The target was the bacterial molybdopterin synthase catalytic subunit.

Target sequence: MYLTKEKINLDEILRGFDFGSGKNGSVIIFTGIVRGDEVKSGEFVESIFYDAYEQMAEREIEKIKNEARSKFPIDGILIRHRIGNVGVGEISFVVVVSSAHREEGFRAIQFIIDEVKSKVPIWKKEILSNGKTIWR

Starting minibinder: MVEIEIKDGEIKAKIKVKNEKGEEKEYELNIKKEIDDGDVDFVYEADQFPDDLKDPKELKEFLKAFKEIRKKVQENQ

Predicted complex (target, then binder):
């Protein structure tokens, strides 16, 4: 399961992640954090609601993970994306990659991030401090 | 113990922890911050990570320090 409605606990993820016991020369951790941007004077993003076509999104993320593993010489891959309401300062998206060398890790993690953002059916709606909403 | 250094747009952090034997271990993180459509993205890179199979205390202290680092870099967004 790559999608979750629960808050992402990075400490819990990292304790459960297999770092390869001295075989990996690099671990790369990506976190996307919701920003409280000012949209207009006095109006700030308060949260983001992430909607998804969940079955398709899960299937697409699985395909992306498998493709990354086949294209890049990497070891561990973890992907989590929040759905539902995500507050400012909360993690919306996490990717963890481990590899023997940092170069392949960076290439793999960039591939995963780009593919998820371009191909996975996840949409976001900004919820403003005054109660207004903006679909992105 | 956590130290953060910013130089030429790069964020580096050092984590010093003690294992169960009382030995000091040092870990270095390279951190990149990018602004992305509605998000701020952080990429943390480490070429050493503690192994919980060898020393659970070391891993616990590392994760505590790492959480402190994440809070500090997020506060400066």
């Amino acid at each position: 399961m790559y999608l979750t409605k629960e808050k992402i606990n990075l400490d819990e993820i990292l304790r459960g992640f297999d770092f390869g016991s001295g075989k990996n020369g690099s671990v790369i951790i990506f976190t996307g954090i919701v920003r409280g941007d000012e949209v207009k004077s006095g109006e700030f993003v308060e949260s983001i609601f992430y909607d998804a076509y969940e079955q398709m999104a899960e299937r697409e993320i699985e395909k992306i993970k498998n493709e990354a593993r086949s294209k890049f010489p990497i070891d561990g891959i973890l992907i989590r994306h929040r759905i539902g309401n995500v507050g400012v300062g909360e993690i919306s998206f996490v990717v963890v990659v481990s590899s023997a060398h940092r170069e392949e890790g960076f290439r793999a993690i960039q591939f995963i991030i780009d593919e998820v953002k371009s191909k996975v059916p996840i949409w976001k709606k900004e919820i403003l401090s005054n109660g207004k909403t903006i679909w992105r | 113990m956590v130290e953060i250094e910013i130089k030429d747009g790069e964020i580096k952090a050092k984590i010093k922890v003690k294992n169960e034997k009382g030995e000091e271990k040092e870990y270095e993180l390279n951190i990149k911050k990018e602004i992305d459509d509605g998000d701020v993205d952080f990429v943390y890179e480490a070429d050493q990570f503690p192994d919980d199979l060898k020393d659970p205390k070391e891993l616990k202290e590392f994760l505590k320090a790492f959480k402190e680092i994440r809070k500090k870099v997020q506060e400066n967004q």

The structures here were computed rather than measured, so every effect on binding is a prediction.

The first candidate combined D39N and F49G, which were expected to hurt severely. In the parent, the starting design, D39 lay against target I33 and hydrogen-bonded to the backbone of R35, while F49 covered target F19, V27 and I29. No reliable pose emerged. Losing the ring's hydrophobic cover was a plausible cause, though the lost charge may also have mattered.

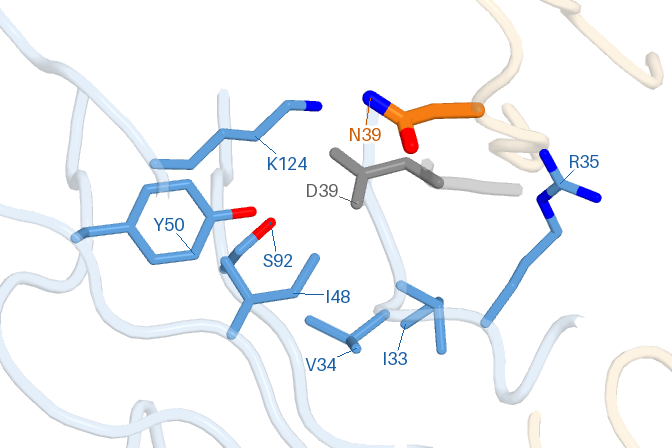
D39N overlaid on the parent's pose near target I33, R35 and Y50, with the old side chain gray, the new one orange and target residues blue. Here and below, any dashes link polar atoms that lie close in one sampled model; the description keeps to bonds found in a majority of the models.

With D39V and V43E, the modelled interface deteriorated sharply, and the binder could not be placed with confidence. Valine lacked the side-chain oxygens that D39 offered beside target R35. Binder V43, on strand 4, had only grazed target I28, I29, F30 and F106, but a charge may have been unwelcome in such greasy surroundings.

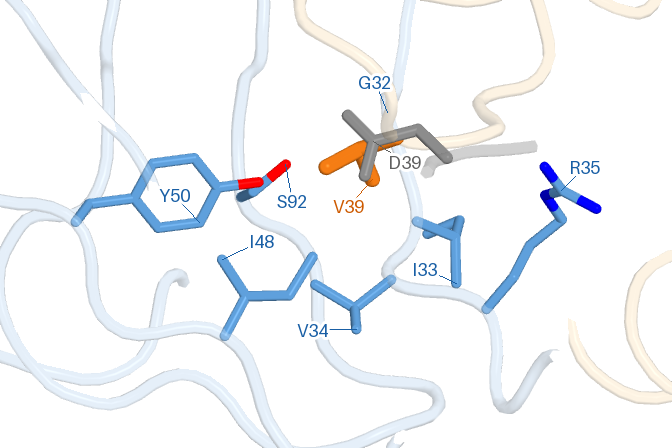
D39V overlaid on the parent's pose near target I33, R35 and Y50.

The candidate carrying G38A and F49W was expected to be a much weaker binder. Its pose was uncertain. The parent's G38 had paired its backbone with target R35, and alanine may have restricted that loop. Alternatively, tryptophan may have been too large for the place F49 held on target F19, V27 and I29.

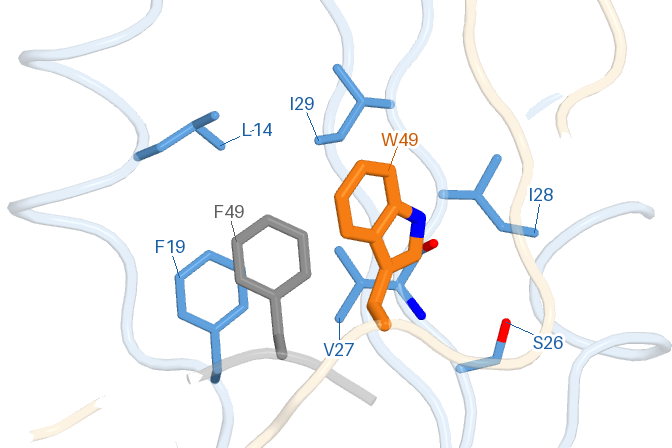
F49W overlaid on the parent's pose near target F19, V27 and I29.

A46I and K60E came next, and the modelled interface improved. On strand 4, I46 kept alanine's backbone pairing with target V27, and its branched side chain probably suited a strand. On the helix, E60 formed a salt bridge with target R15, where lysine had made no lasting contact. Binder D39 also gained a hydrogen bond to target Y50, and F49 a backbone bond to target G25. Both changes were carried into the new parent.

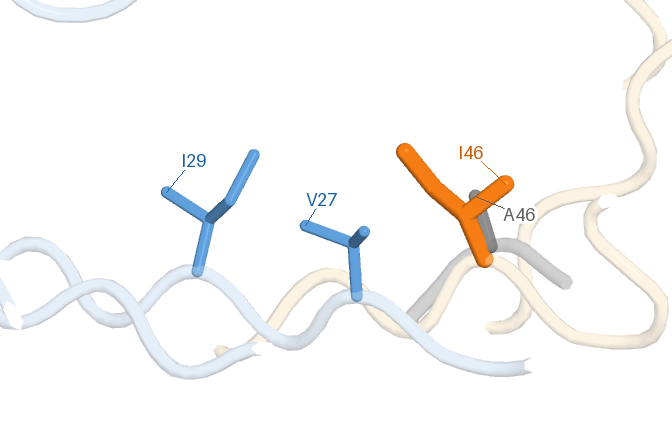
A46I beside target V27 and I29.

Together, E45K and F66Y were expected to hurt badly. Binder E45 had rested on target I28, R102 and F106, and F66 on target L14 and I29. No dependable pose remained. Lysine may have been repelled by target R102, or the tyrosine hydroxyl may have fitted poorly on a nonpolar patch.

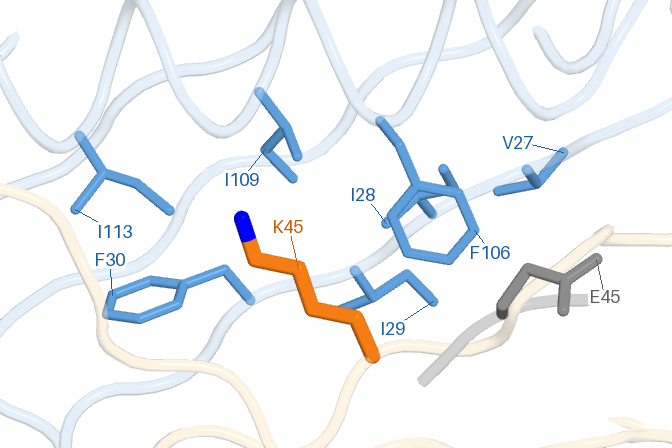
E45K overlaid on the parent's pose near target I28, F30 and F106.

I46M with E60Q left the modelled interface about as good as the parent's. M46 preserved the backbone pairing with target V27, while Q60 gave up the salt bridge to target R15. Binder F49 reached target L14, but its bond to G25 disappeared, as did that of binder D39 to target Y50. Neither the branching nor the salt bridge seemed essential. The parent was kept.

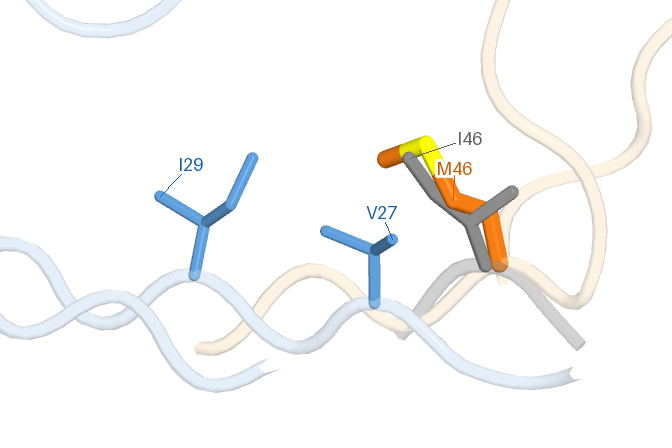
I46M beside target V27 and I29.

The pair D52L and R70Y was expected to give a weaker binder. Loop residue D52 had touched target F19 and S21, which leucine no longer did. On the helix, Y70 traded arginine's salt bridge with target D11 for hydrogen bonds to D11 and the L10 backbone. Binder Y44 and F66 gained contact with target L10, but D37 and G38 lost backbone bonds to target K124 and R35, perhaps outweighing those gains.

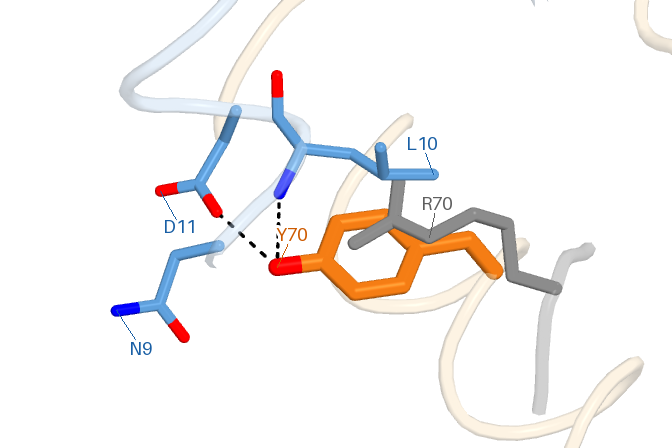
R70Y beside target N9, L10 and D11.

The modelled interface also deteriorated with D52Y and R70K. Y52 lost the contacts with target F19 and S21. K70 stayed against target L10 but, despite its charge, did not bridge to D11, suggesting that arginine's reach mattered. Since both positions had again changed together, their effects could not be separated.

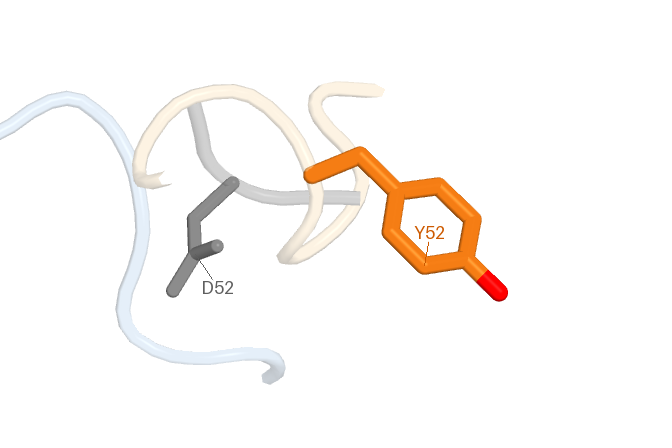
D52Y with the old binder laid onto the new pose, and no target residue close enough to draw.

G38E and F42A were expected to hurt. E38 kept the backbone pairing with target R35 and formed a salt bridge to K124, but sat near the like-charged target E126. Binder D39 also bridged to K124, while D36 and D37 lost their bridges to target K117 and R136. The extra acid may have disturbed an already acidic loop. A42 kept its backbone bond to target T31 but no longer covered I33.

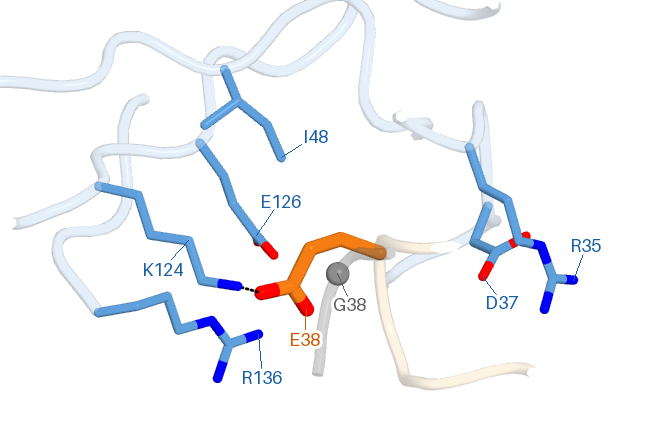
G38E near target R35, K124 and E126.

A candidate with D39W and I46Y was expected to be a far weaker binder, and its placement was unreliable. In the parent, D39 had hydrogen-bonded to target R35 and Y50, and I46 had paired with target V27. Either large ring could have crowded an end of strand 4.

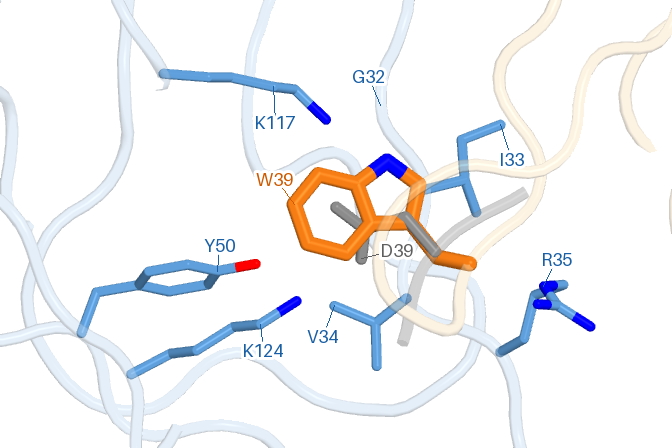
D39W near target I33, R35, Y50 and K124.

E60T and Q77I were expected to make little difference and were not kept. T60 replaced the salt bridge to target R15 with a hydrogen bond, again suggesting that the charge was optional. At the binder's C-terminus, Q77 had only brushed target R35, and isoleucine made no persistent contact.

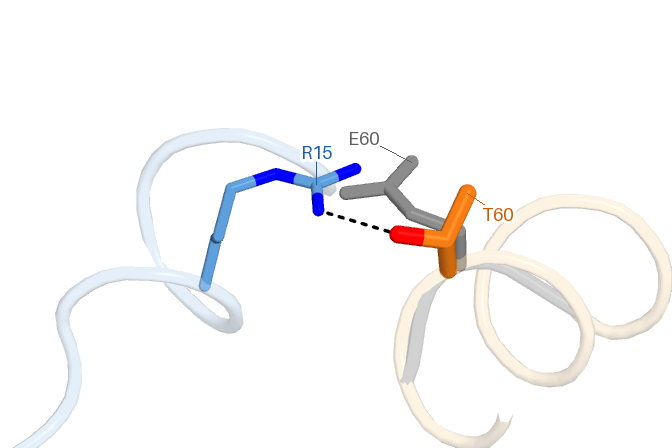
E60T beside target R15.

After F42L and F66M, the modelled interface deteriorated. L42 retained the contacts with target T31 and I33, whereas M66 touched target L14 but no longer I29. Binder D39 also lost its contacts with target I33, R35 and Y50. Reduced hydrophobic cover at position 66 was one possible explanation.

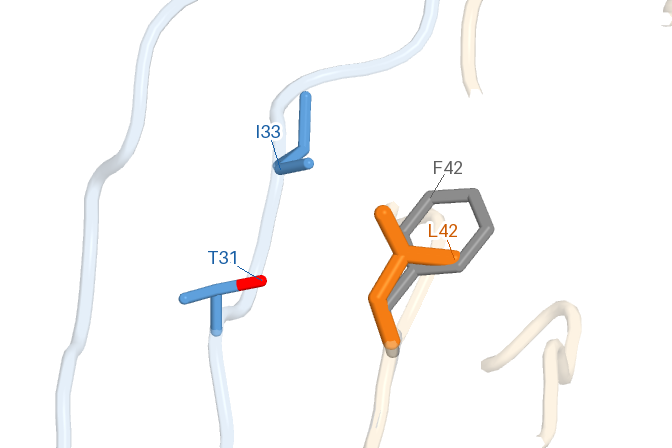
F42L beside target T31 and I33.

D36W with I46Y was expected to hurt greatly, and no convincing pose was found. Tryptophan could not reproduce the salt bridge from binder D36, on strand 3, to target K117. Tyrosine at 46, opposite target V27, had now accompanied a large setback with different partners, which cast suspicion on it without isolating it.

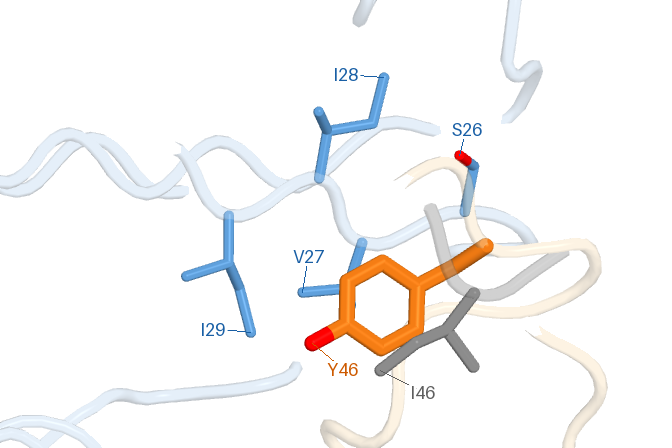
I46Y overlaid on the parent's pose near target V27 and I29.

With I46N and L53M, the candidate was expected to be a much weaker binder. Its position on the target was unresolved. Asparagine favors strands less than isoleucine and may have loosened the pairing with target V27. The loop contact of binder L53 with target F19 may also have suffered.

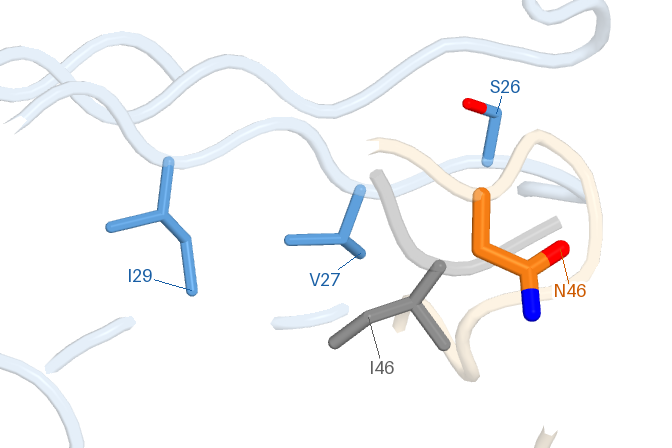
I46N overlaid on the parent's pose near target S26, V27 and I29.

The modelled interface deteriorated drastically with I46P and R70M, leaving no trustworthy pose. Proline has no backbone NH and probably disrupted the strand pairing at target V27. Methionine lacked the charge with which binder R70 had bridged to target D11.

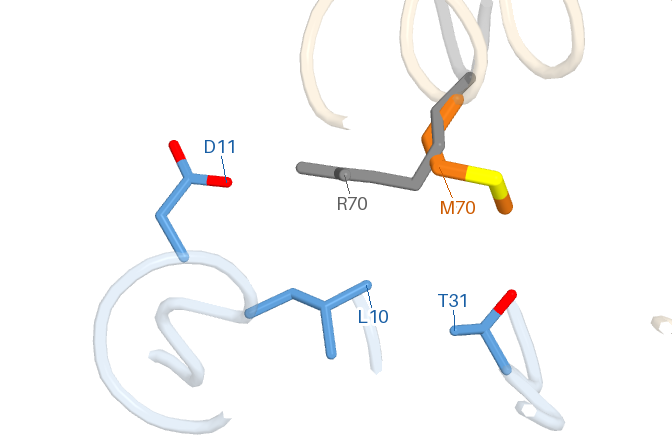
R70M overlaid on the parent's pose near target L10, D11 and T31.

D41E and F42M, neighbors on strand 4, were expected neither to help nor to hurt appreciably. E41 preserved the contact with target F30 and the salt bridge to K117. M42 kept its backbone bond to target T31 but left I33, so an aromatic ring there seemed dispensable. Binder D39 exchanged its contacts with target I33, R35 and Y50 for a bridge to K124. The parent stayed.

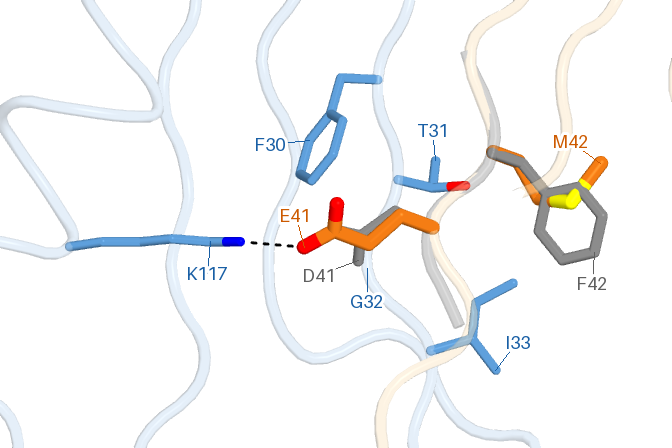
D41E and F42M near target F30, T31, I33 and K117.

D39E and E45I were expected to help. E39 kept aspartate's contacts with target I33, R35 and Y50, and added a hydrogen bond to S92 and a salt bridge to K124, presumably through its longer reach. I45 lay on target I28, R102 and F106 as glutamate had, but probably matched that largely hydrophobic patch better. Binder K32 also gained contact with target F106, and D37 a bridge to K124. The changes shared the credit, and this candidate became the parent.

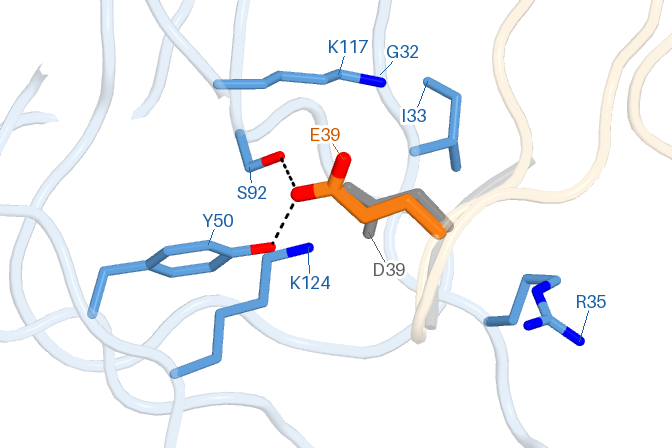
D39E near target R35, Y50, S92 and K124.

With N30D and Q48K, the modelled interface was essentially no better or worse, and the parent was retained. D30, on strand 3, formed a salt bridge with target R102, where asparagine had made no stable contact. In the loop, K48 only skimmed target G25, losing glutamine's backbone bond to it. The gain and loss may have cancelled.

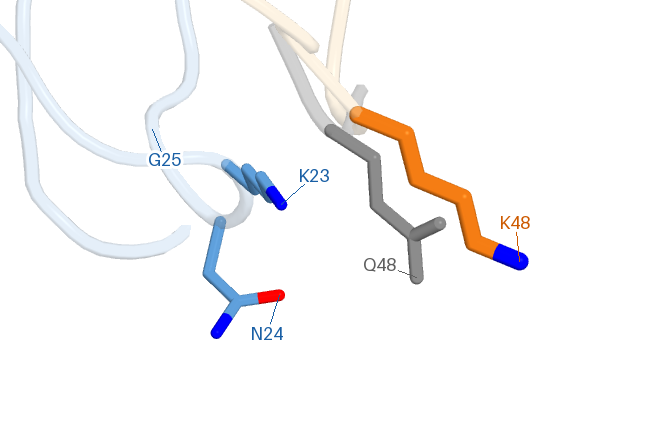
Q48K near target K23, N24 and G25.

The best design carried D39E, E45I, A46I and K60E. It had a confidently modelled interface and was expected to be a stronger binder than the starting design.

Final sequence: MVEIEIKDGEIKAKIKVKNEKGEEKEYELNIKKEIDDGEVDFVYIIDQFPDDLKDPKELEEFLKAFKEIRKKVQENQ

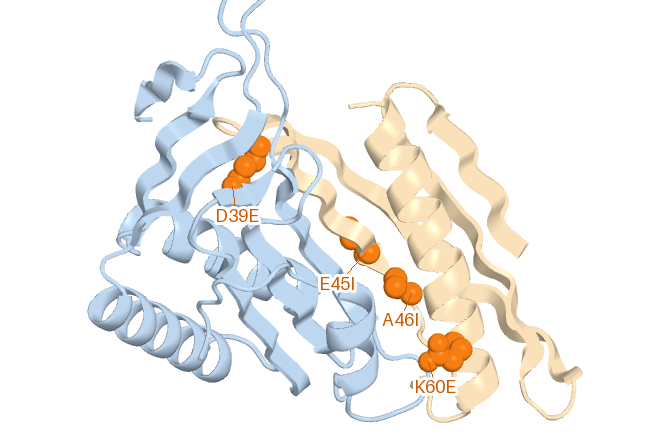
The final complex, with the target pale blue, the binder pale orange and side chains that differ from the start as orange spheres.

The predictions favored a binder that paired its backbone with the target's strand, with binder positions 40, 42, 44 and 46 meeting target I33, T31, I29 and V27. Position 46 accepted alanine, isoleucine or methionine, and isoleucine at 45 suited target I28 and F106. Binder F49 and F66 supplied hydrophobic cover around target L14, F19, V27 and I29. Acids at binder 36, 37, 39 and 41 faced target K117, K124 and R136, with glutamate at 39 also reaching Y50 and S92. On the helix, R70 bridged to target D11, while position 60 tolerated glutamate, glutamine or threonine near target R15.

The predictions disfavored tyrosine, asparagine or proline at binder 46, uncharged residues at 39, lysine at 45, glutamate at 43, and replacement of G38, F49, D52, F66 or R70. Every candidate paired its changes, so these cautions were inferences rather than isolated effects.